# Mutating a nanobody against a glycoside hydrolase family 65 domain protein

A tryptophan sat beside an arginine in one loop of the binding site, near a leucine-rich stretch of helix. The target was a bacterial glycoside hydrolase family 65 C-terminal domain-containing protein, possibly just one domain of it. All structures were models, and all binding effects were predicted from them rather than measured.

Target sequence: MKIRKKTFYGRGDHYNHSGYADLIITGLAGLRPRADNTVEVNPLAPARWDWFCLDNIPYHGKILTIVWDKAGTKFAKGKGLRLFSGSKEIAASASLARITGALV

Starting nanobody (VHH): QVQLVESGGGLVQPGGSLRLSCAASRSLSDDTLVGWYRQAPGKERESVASHITGRPPNYADSVKGRFTISRDNAKNTVYLQMNSLKPEDTAVYYCTTLDGLTMELSWGQGTQVTVSS

A model of the two together, with the target as the first chain:
């Protein structure tokens, strides 16, 4: 898992055997586990943060990426909140709001 | 690292209420994500509630409408109000903080909640 935020840079190689990865993934980024094929994300990250990116998130045998890029200038992945399964964008929003997409 | 001490757990009958408190050793900022996790015997730890200033709180579906997370910055304290308690709420409850500037995670030792008739 790779974590990037305006206030610090780091690859997401923090140990994830504690609560760290769970708190970031389910809390900050708001990924909600589901049994069906829907990926649901409802971030808690405040709108005052200019950008963040959680990359390489394992989910139901796929790899997710969650990106917030307020200005669209940090990650070359588009402006706003974006959800990817592999390289495919499966959901987007202009704001930090709840989004859903089909896992592919 | 912030030290966290939970209190307010105990034995309660189904339908009852408890209020958990989490005292932090240093001031919590607007960029601090606070949360409550729980772990029942033989189960994985799960998120119960989380909050950061300026956003609505997030809740697990199993507790939504029954539990309320809050914080009192003047007292450096995080709360979990638990209403309409059920036997499946029995667990050790942990307070957590994630510093949004450093990404430093802190958590307490936990407080036992037991819901049994």
């Amino acid at each position: 898992m790779k974590i990037r935020k305006k206030t610090f840079y780091g690859r997401g190689d923090h140990y994830n055997h504690s609560g760290y990865a769970d708190l970031i993934i389910t809390g900050l980024a708001g990924l909600r586990p589901r049994a069906d094929n829907t990926v649901e994300v409802n971030p808690l990250a405040p709108a005052r943060w200019d950008w963040f990116c959680l990359d390489n998130i394992p989910y139901h045998g796929k790899i997710l990426t969650i990106v917030w890029d307020k200005a669209g200038t940090k990650f070359a992945k588009g402006k706003g909140l974006r959800l990817f399964s592999g390289s495919k964008e499966i959901a987007a929003s202009a704001s930090l709001a709840r989004i859903t997409g089909a896992l592919v | 690292q912030v030290q966290l001490v939970e209190s307010g757990g105990g034995l309660v009958q189904p339908g009852g209420s408890l209020r958990l408190s989490c005292a932090a050793s240093r001031s919590l900022s607007d960029d601090t994500l606070v949360g409550w996790y729980r772990q029942a015997p033989g189960k994985e730890r799960e998120s119960v509630a989380s909050h950061i200033t300026g956003r609505p709180p997030n809740y697990a579906d199993s507790v939504k409408g029954r539990f309320t997370i809050s914080r009192d910055n003047a007292k450096n304290t995080v709360y979990l109000q638990m209403n309409s308690l059920k036997p499946e709420d029995t667990a050790v409850y942990y307070c957590t903080t994630l510093d949004g500037l450093t990404m430093e995670l802190s958590w307490g030792q936990g407080t036992q909640v037991t819901v049994s008739s």

Residues were numbered sequentially along each chain, not by an antibody scheme. The starting nanobody touched the target with all three CDR loops and part of its framework. Each mutant was compared with the baseline, the best design up to that point.

## L to N at position 105

Changing L to N at position 105, in CDR3, had a strongly positive predicted effect, and this mutant became the baseline. Leucine had rested against target Y20 and L23, whereas asparagine only grazed target D22. Binder L98 gained contact with target L28, so the smaller, polar residue may have let CDR3 settle more closely.

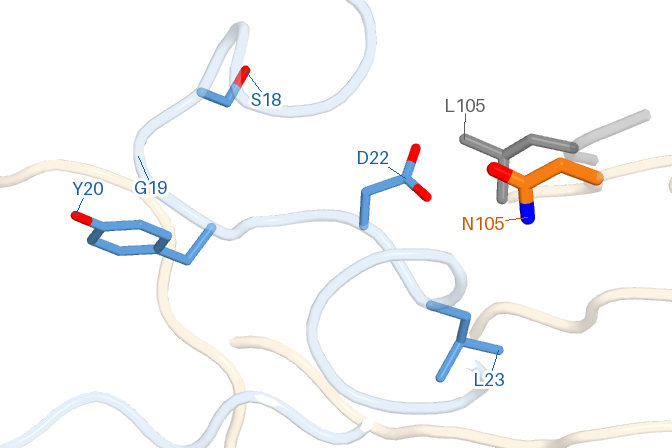
L to N at position 105, with the old side chain gray, the new one orange, and target Y20, D22 and L23 blue. Only one of the repeated predictions is pictured each time, with dashes for its possible hydrogen bonds; the text follows the consensus of the predictions, so the two can differ.

## R to D at position 55

For R to D at position 55, in CDR2, the predicted effect was strongly negative. Arginine had hydrogen-bonded to the backbone of target P43 and L96 and leaned on L44. Aspartate, which is shorter and cannot donate to backbone carbonyls, hardly reached that loop.

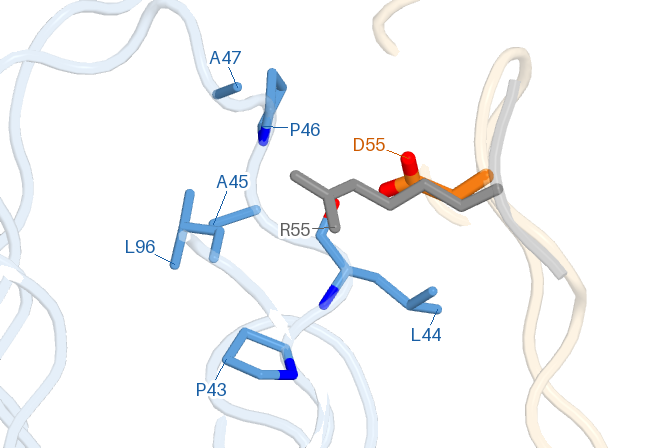
R to D at position 55, with target P43, L44, A45 and L96.

## I to V at position 52

The CDR2 mutation I to V at position 52 gave a large positive predicted effect and was carried forward. Valine touched target L44 and P46, just as isoleucine had. Elsewhere, binder D31 gained packing and a hydrogen bond with target W49, and binder Y37 traded a bond to the target L23 backbone for one to D22. Trimming a carbon perhaps eased the surrounding fit.

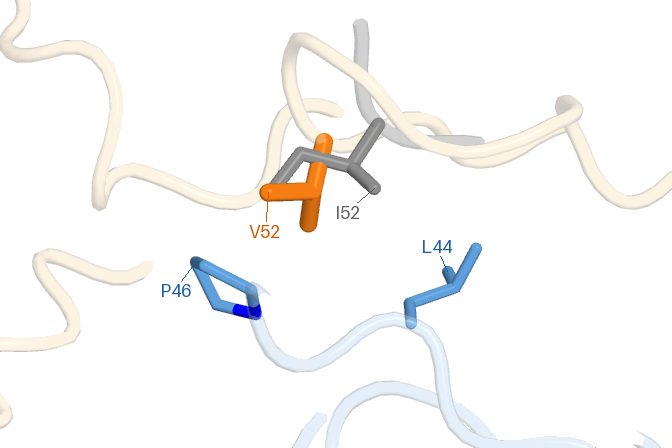
I to V at position 52, with target L44 and P46.

## L to Y at position 33

With L to Y at position 33, in CDR1, the predicted effect was sharply negative. Tyrosine kept leucine's contacts with target G27, L28 and L44 and added a hydrogen bond to the L44 backbone. However, the nanobody shifted, and its D31 lost hold of target W49. The ring was probably too large for the existing arrangement.

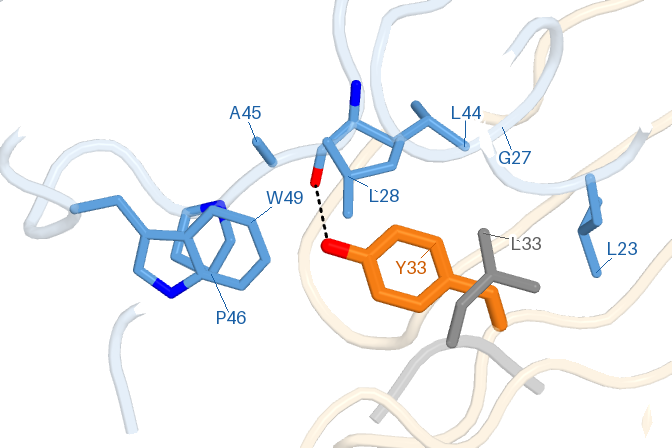
L to Y at position 33, with target G27, L28, L44 and W49.

## N to W at position 105

Mutating N to W at position 105 produced a strongly negative predicted effect. In the baseline, asparagine lay against target Y20; tryptophan covered both Y20 and L23. Binder R45 gained a salt bridge to target D22, but binder D31 parted from target W49. Since leucine had also fared poorly, this position seemed to disfavor hydrophobic bulk.

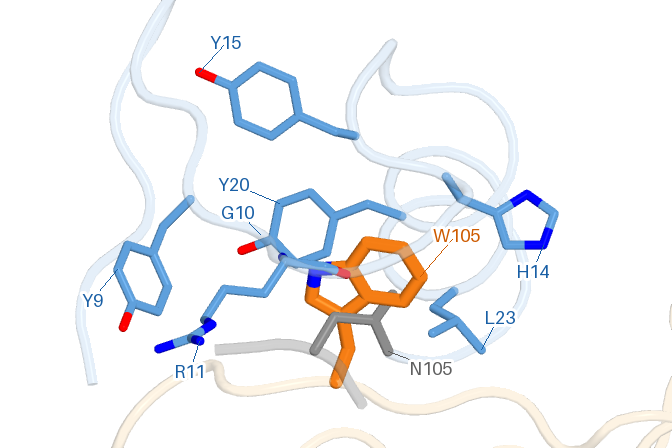
N to W at position 105, with target Y15, Y20 and L23.

## L to F at position 101

The predicted effect of L to F at position 101, in CDR3, was negative. Leucine had contacted target K6, while phenylalanine lay against target M1 instead. The rigid ring may have suited the target's N-terminal segment less well, though this exchange alone did not explain the result.

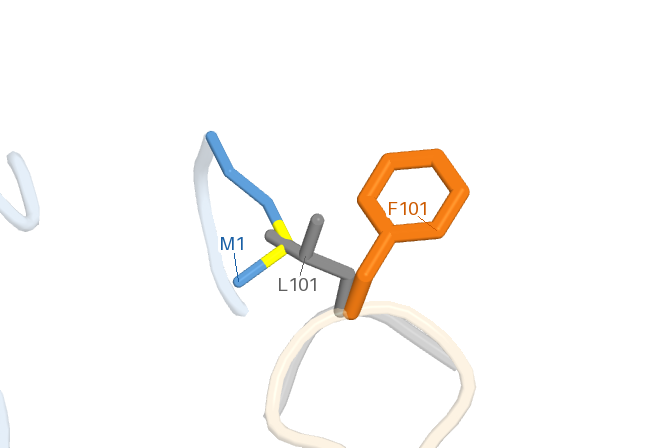
L to F at position 101, with target M1 and the old binder laid onto the new pose.

## D to N at position 31

In CDR1, D to N at position 31 had a large negative predicted effect. Aspartate had formed salt bridges with target R4 and R48 and a hydrogen bond with W49. Asparagine made only a hydrogen bond to R48. Because the two side chains are nearly the same size, the missing charge was the likely cause.

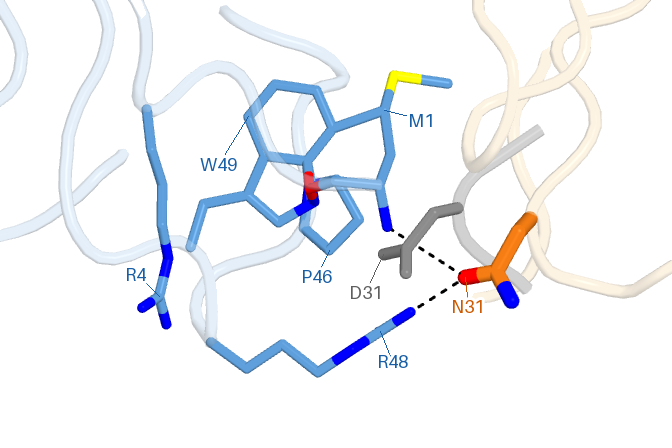
D to N at position 31, with target R4, R48 and W49.

## Y to W at position 59

Changing Y to W at position 59, in CDR2, was negative in its predicted effect. Tyrosine had only brushed target R32, and the mutant bonded to that residue through its backbone. Binder W107 gained contact with target L23, while binder D31 lost its packing against target W49. These mixed changes offered no clear explanation.

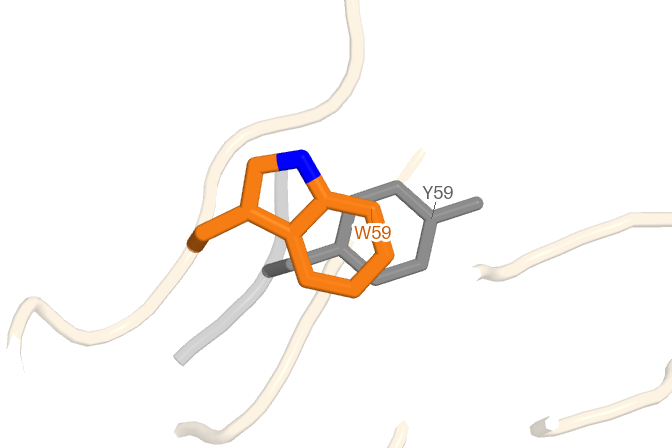
Y to W at position 59, with no target residue close enough to be drawn.

## L to E at position 98

A strongly negative predicted effect followed L to E at position 98, in CDR3. Leucine had nestled among target Y20, L23 and L28. The mutant could not be placed reliably on the target, so its contacts were unknown. Burying a charge among nonpolar side chains is costly, which plausibly accounted for the loss.

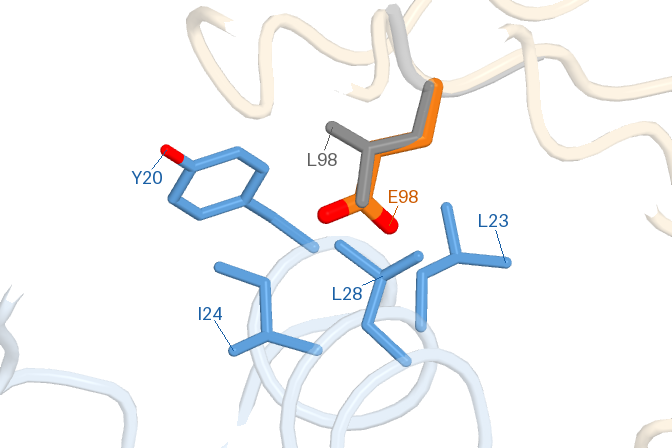
L to E at position 98, laid onto the earlier design's pose, with target Y20, L23, I24 and L28.

## M to Y at position 103

For M to Y at position 103, also in CDR3, the predicted effect was strongly negative. Methionine had touched target I24 and L28 while its backbone bonded to Y20. Tyrosine lay against target T7, F8 and W49 instead, and binder D31 lost its W49 contacts. The ring apparently could not fit where the flexible chain had.

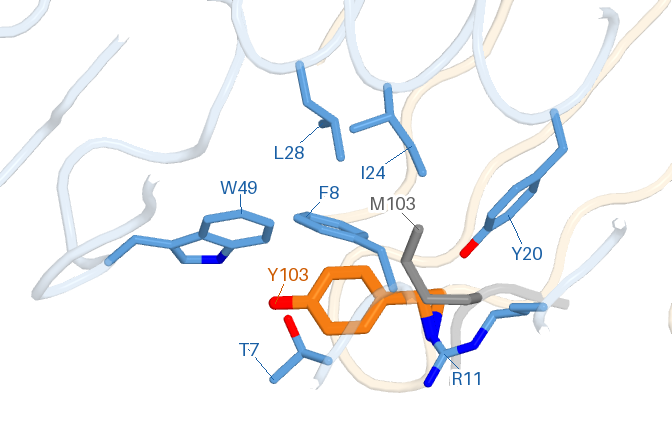
M to Y at position 103, with target T7, F8, Y20, I24, L28 and W49.

## S to M at position 50

The mutation S to M at position 50, in CDR2, had a positive predicted effect and joined the baseline. Serine had scarcely reached target L44, whereas methionine spanned L23, G27 and L44. The longer chain probably filled unused space, outweighing lost contacts between binder L33 and target L44 and between binder L101 and target K6.

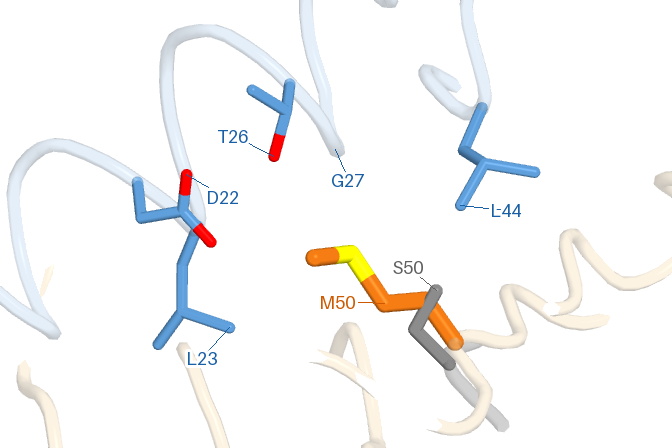
S to M at position 50, with target L23, G27 and L44.

## V to N at position 52

With V to N at position 52, the predicted effect was negative. Asparagine stayed against target L44 and bonded to its backbone, but gave up valine's contact with P46. Hydrogen bonds from binder D31 to target W49 and binder M103 to target Y20 also disappeared. Together with the isoleucine result, this suggested a preference for a side chain both small and nonpolar.

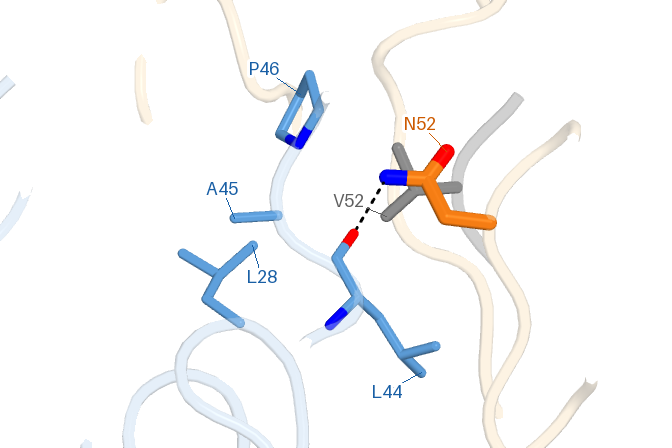
V to N at position 52, with target L44, A45 and P46.

## M to Q at position 50

Changing M to Q at position 50 had an essentially neutral predicted effect, and the baseline kept methionine. Glutamine replaced packing against target L23, G27 and L44 with a hydrogen bond to T26, while binder M103 lost its bond to target Y20. Reach may therefore have mattered more here than hydrophobicity.

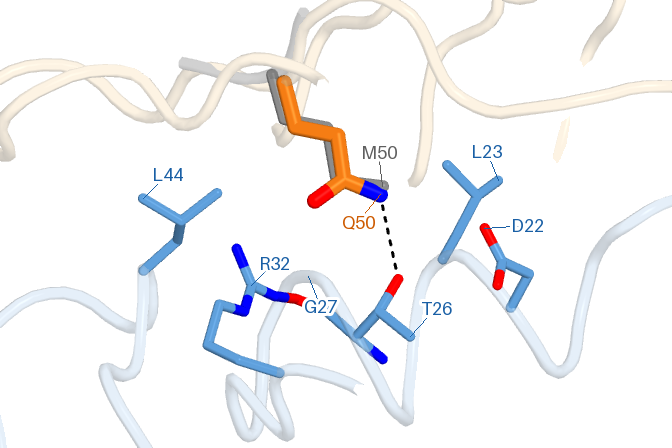
M to Q at position 50, with target L23, T26, G27 and L44.

## D to W at position 31

The predicted effect of D to W at position 31 was strongly negative. Aspartate's salt bridge to target R48 and hydrogen bond to W49 gave way to glancing contact with P46 and R48. A large aromatic surface, like the neutral amide before it, seemed unable to replace the charge.

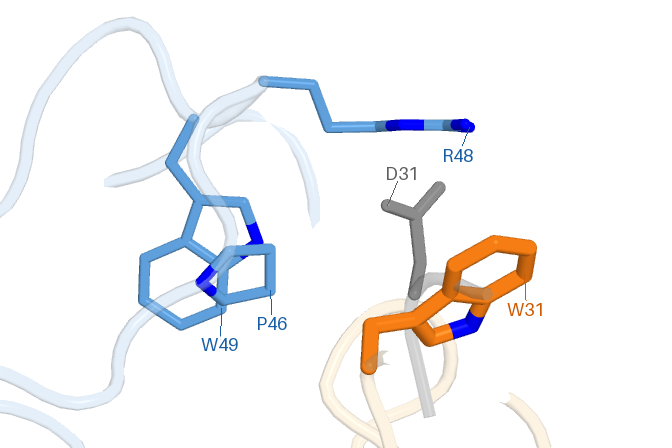
D to W at position 31, with target P46, R48 and W49.

## R to K at position 55

Mutating R to K at position 55 gave a negative predicted effect. In this baseline, arginine bonded to the backbone of target P43, A45 and L96; lysine kept only the A45 bond and the contact with L44. Charge alone was evidently insufficient, probably because arginine's broad guanidinium group can reach several carbonyls at once.

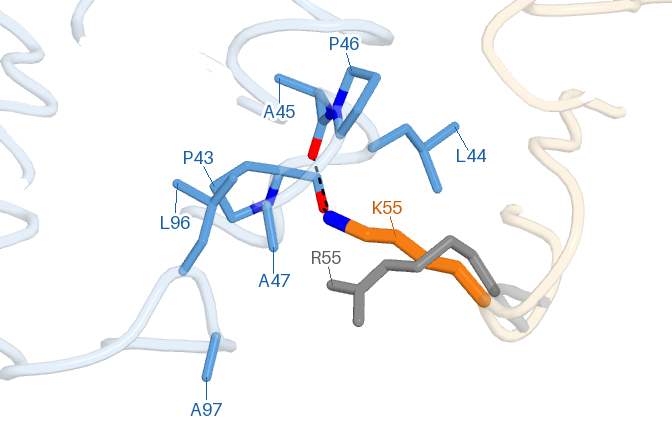
R to K at position 55, with target P43, L44, A45 and L96.

## L to I at position 101

For L to I at position 101, the predicted effect was about neutral, so leucine stayed. In this baseline it only skimmed target M1, and isoleucine sat more firmly against that residue. Contact with M1 appeared to be worth little.

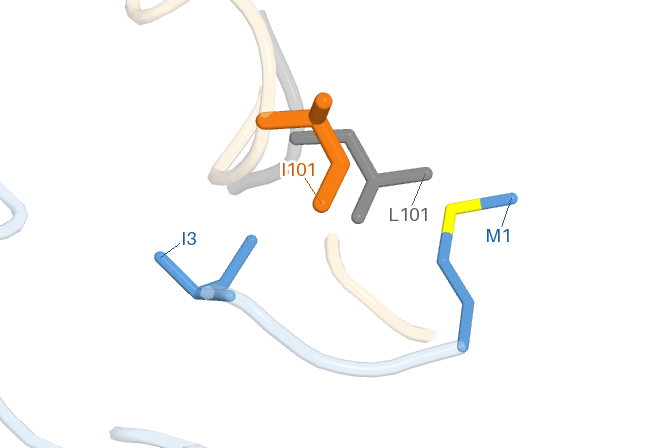
L to I at position 101, with target M1 and I3.

## The final design

The best design combined S to M at position 50, I to V at position 52 and L to N at position 105. Their joint predicted effect relative to the start was strongly positive, and the interface was modelled with confidence.

Final sequence: QVQLVESGGGLVQPGGSLRLSCAASRSLSDDTLVGWYRQAPGKERESVAMHVTGRPPNYADSVKGRFTISRDNAKNTVYLQMNSLKPEDTAVYYCTTLDGLTMENSWGQGTQVTVSS

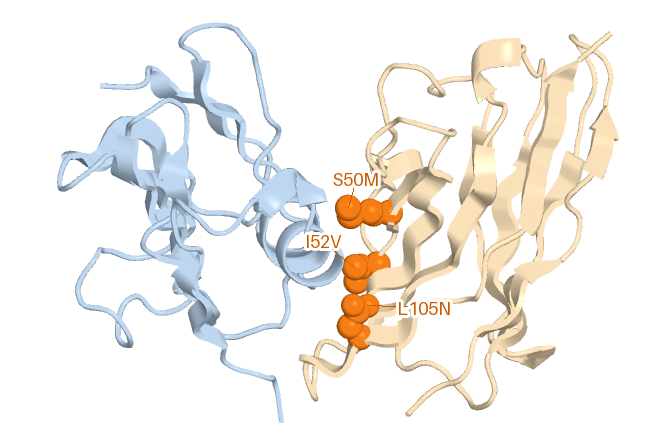
The final complex, with the target pale blue, the binder pale orange and side chains that differ from the start as orange spheres.

## What the predictions favored

The predictions favored nonpolar packing supported by specific polar anchors. Binder L33, L98 and M103 covered the target's helical patch of Y20, L23, I24, G27 and L28, while a compact valine at position 52 met target L44 and P46. The anchors were a negative charge at position 31, facing target R48 and W49, and arginine at position 55, bonding to the target's loop backbone. Position 50 did well with a long, flexible side chain, either methionine or glutamine, and position 105 with small, polar asparagine.

The changes to avoid were aromatic replacements at binder positions 31, 33, 101, 103 and 105, a larger ring at 59, a charge at 98, a polar residue at 52, and loss of either anchor. A new hydrogen bond was no guarantee of better predicted binding, particularly when binder D31 loosened its contact with target W49.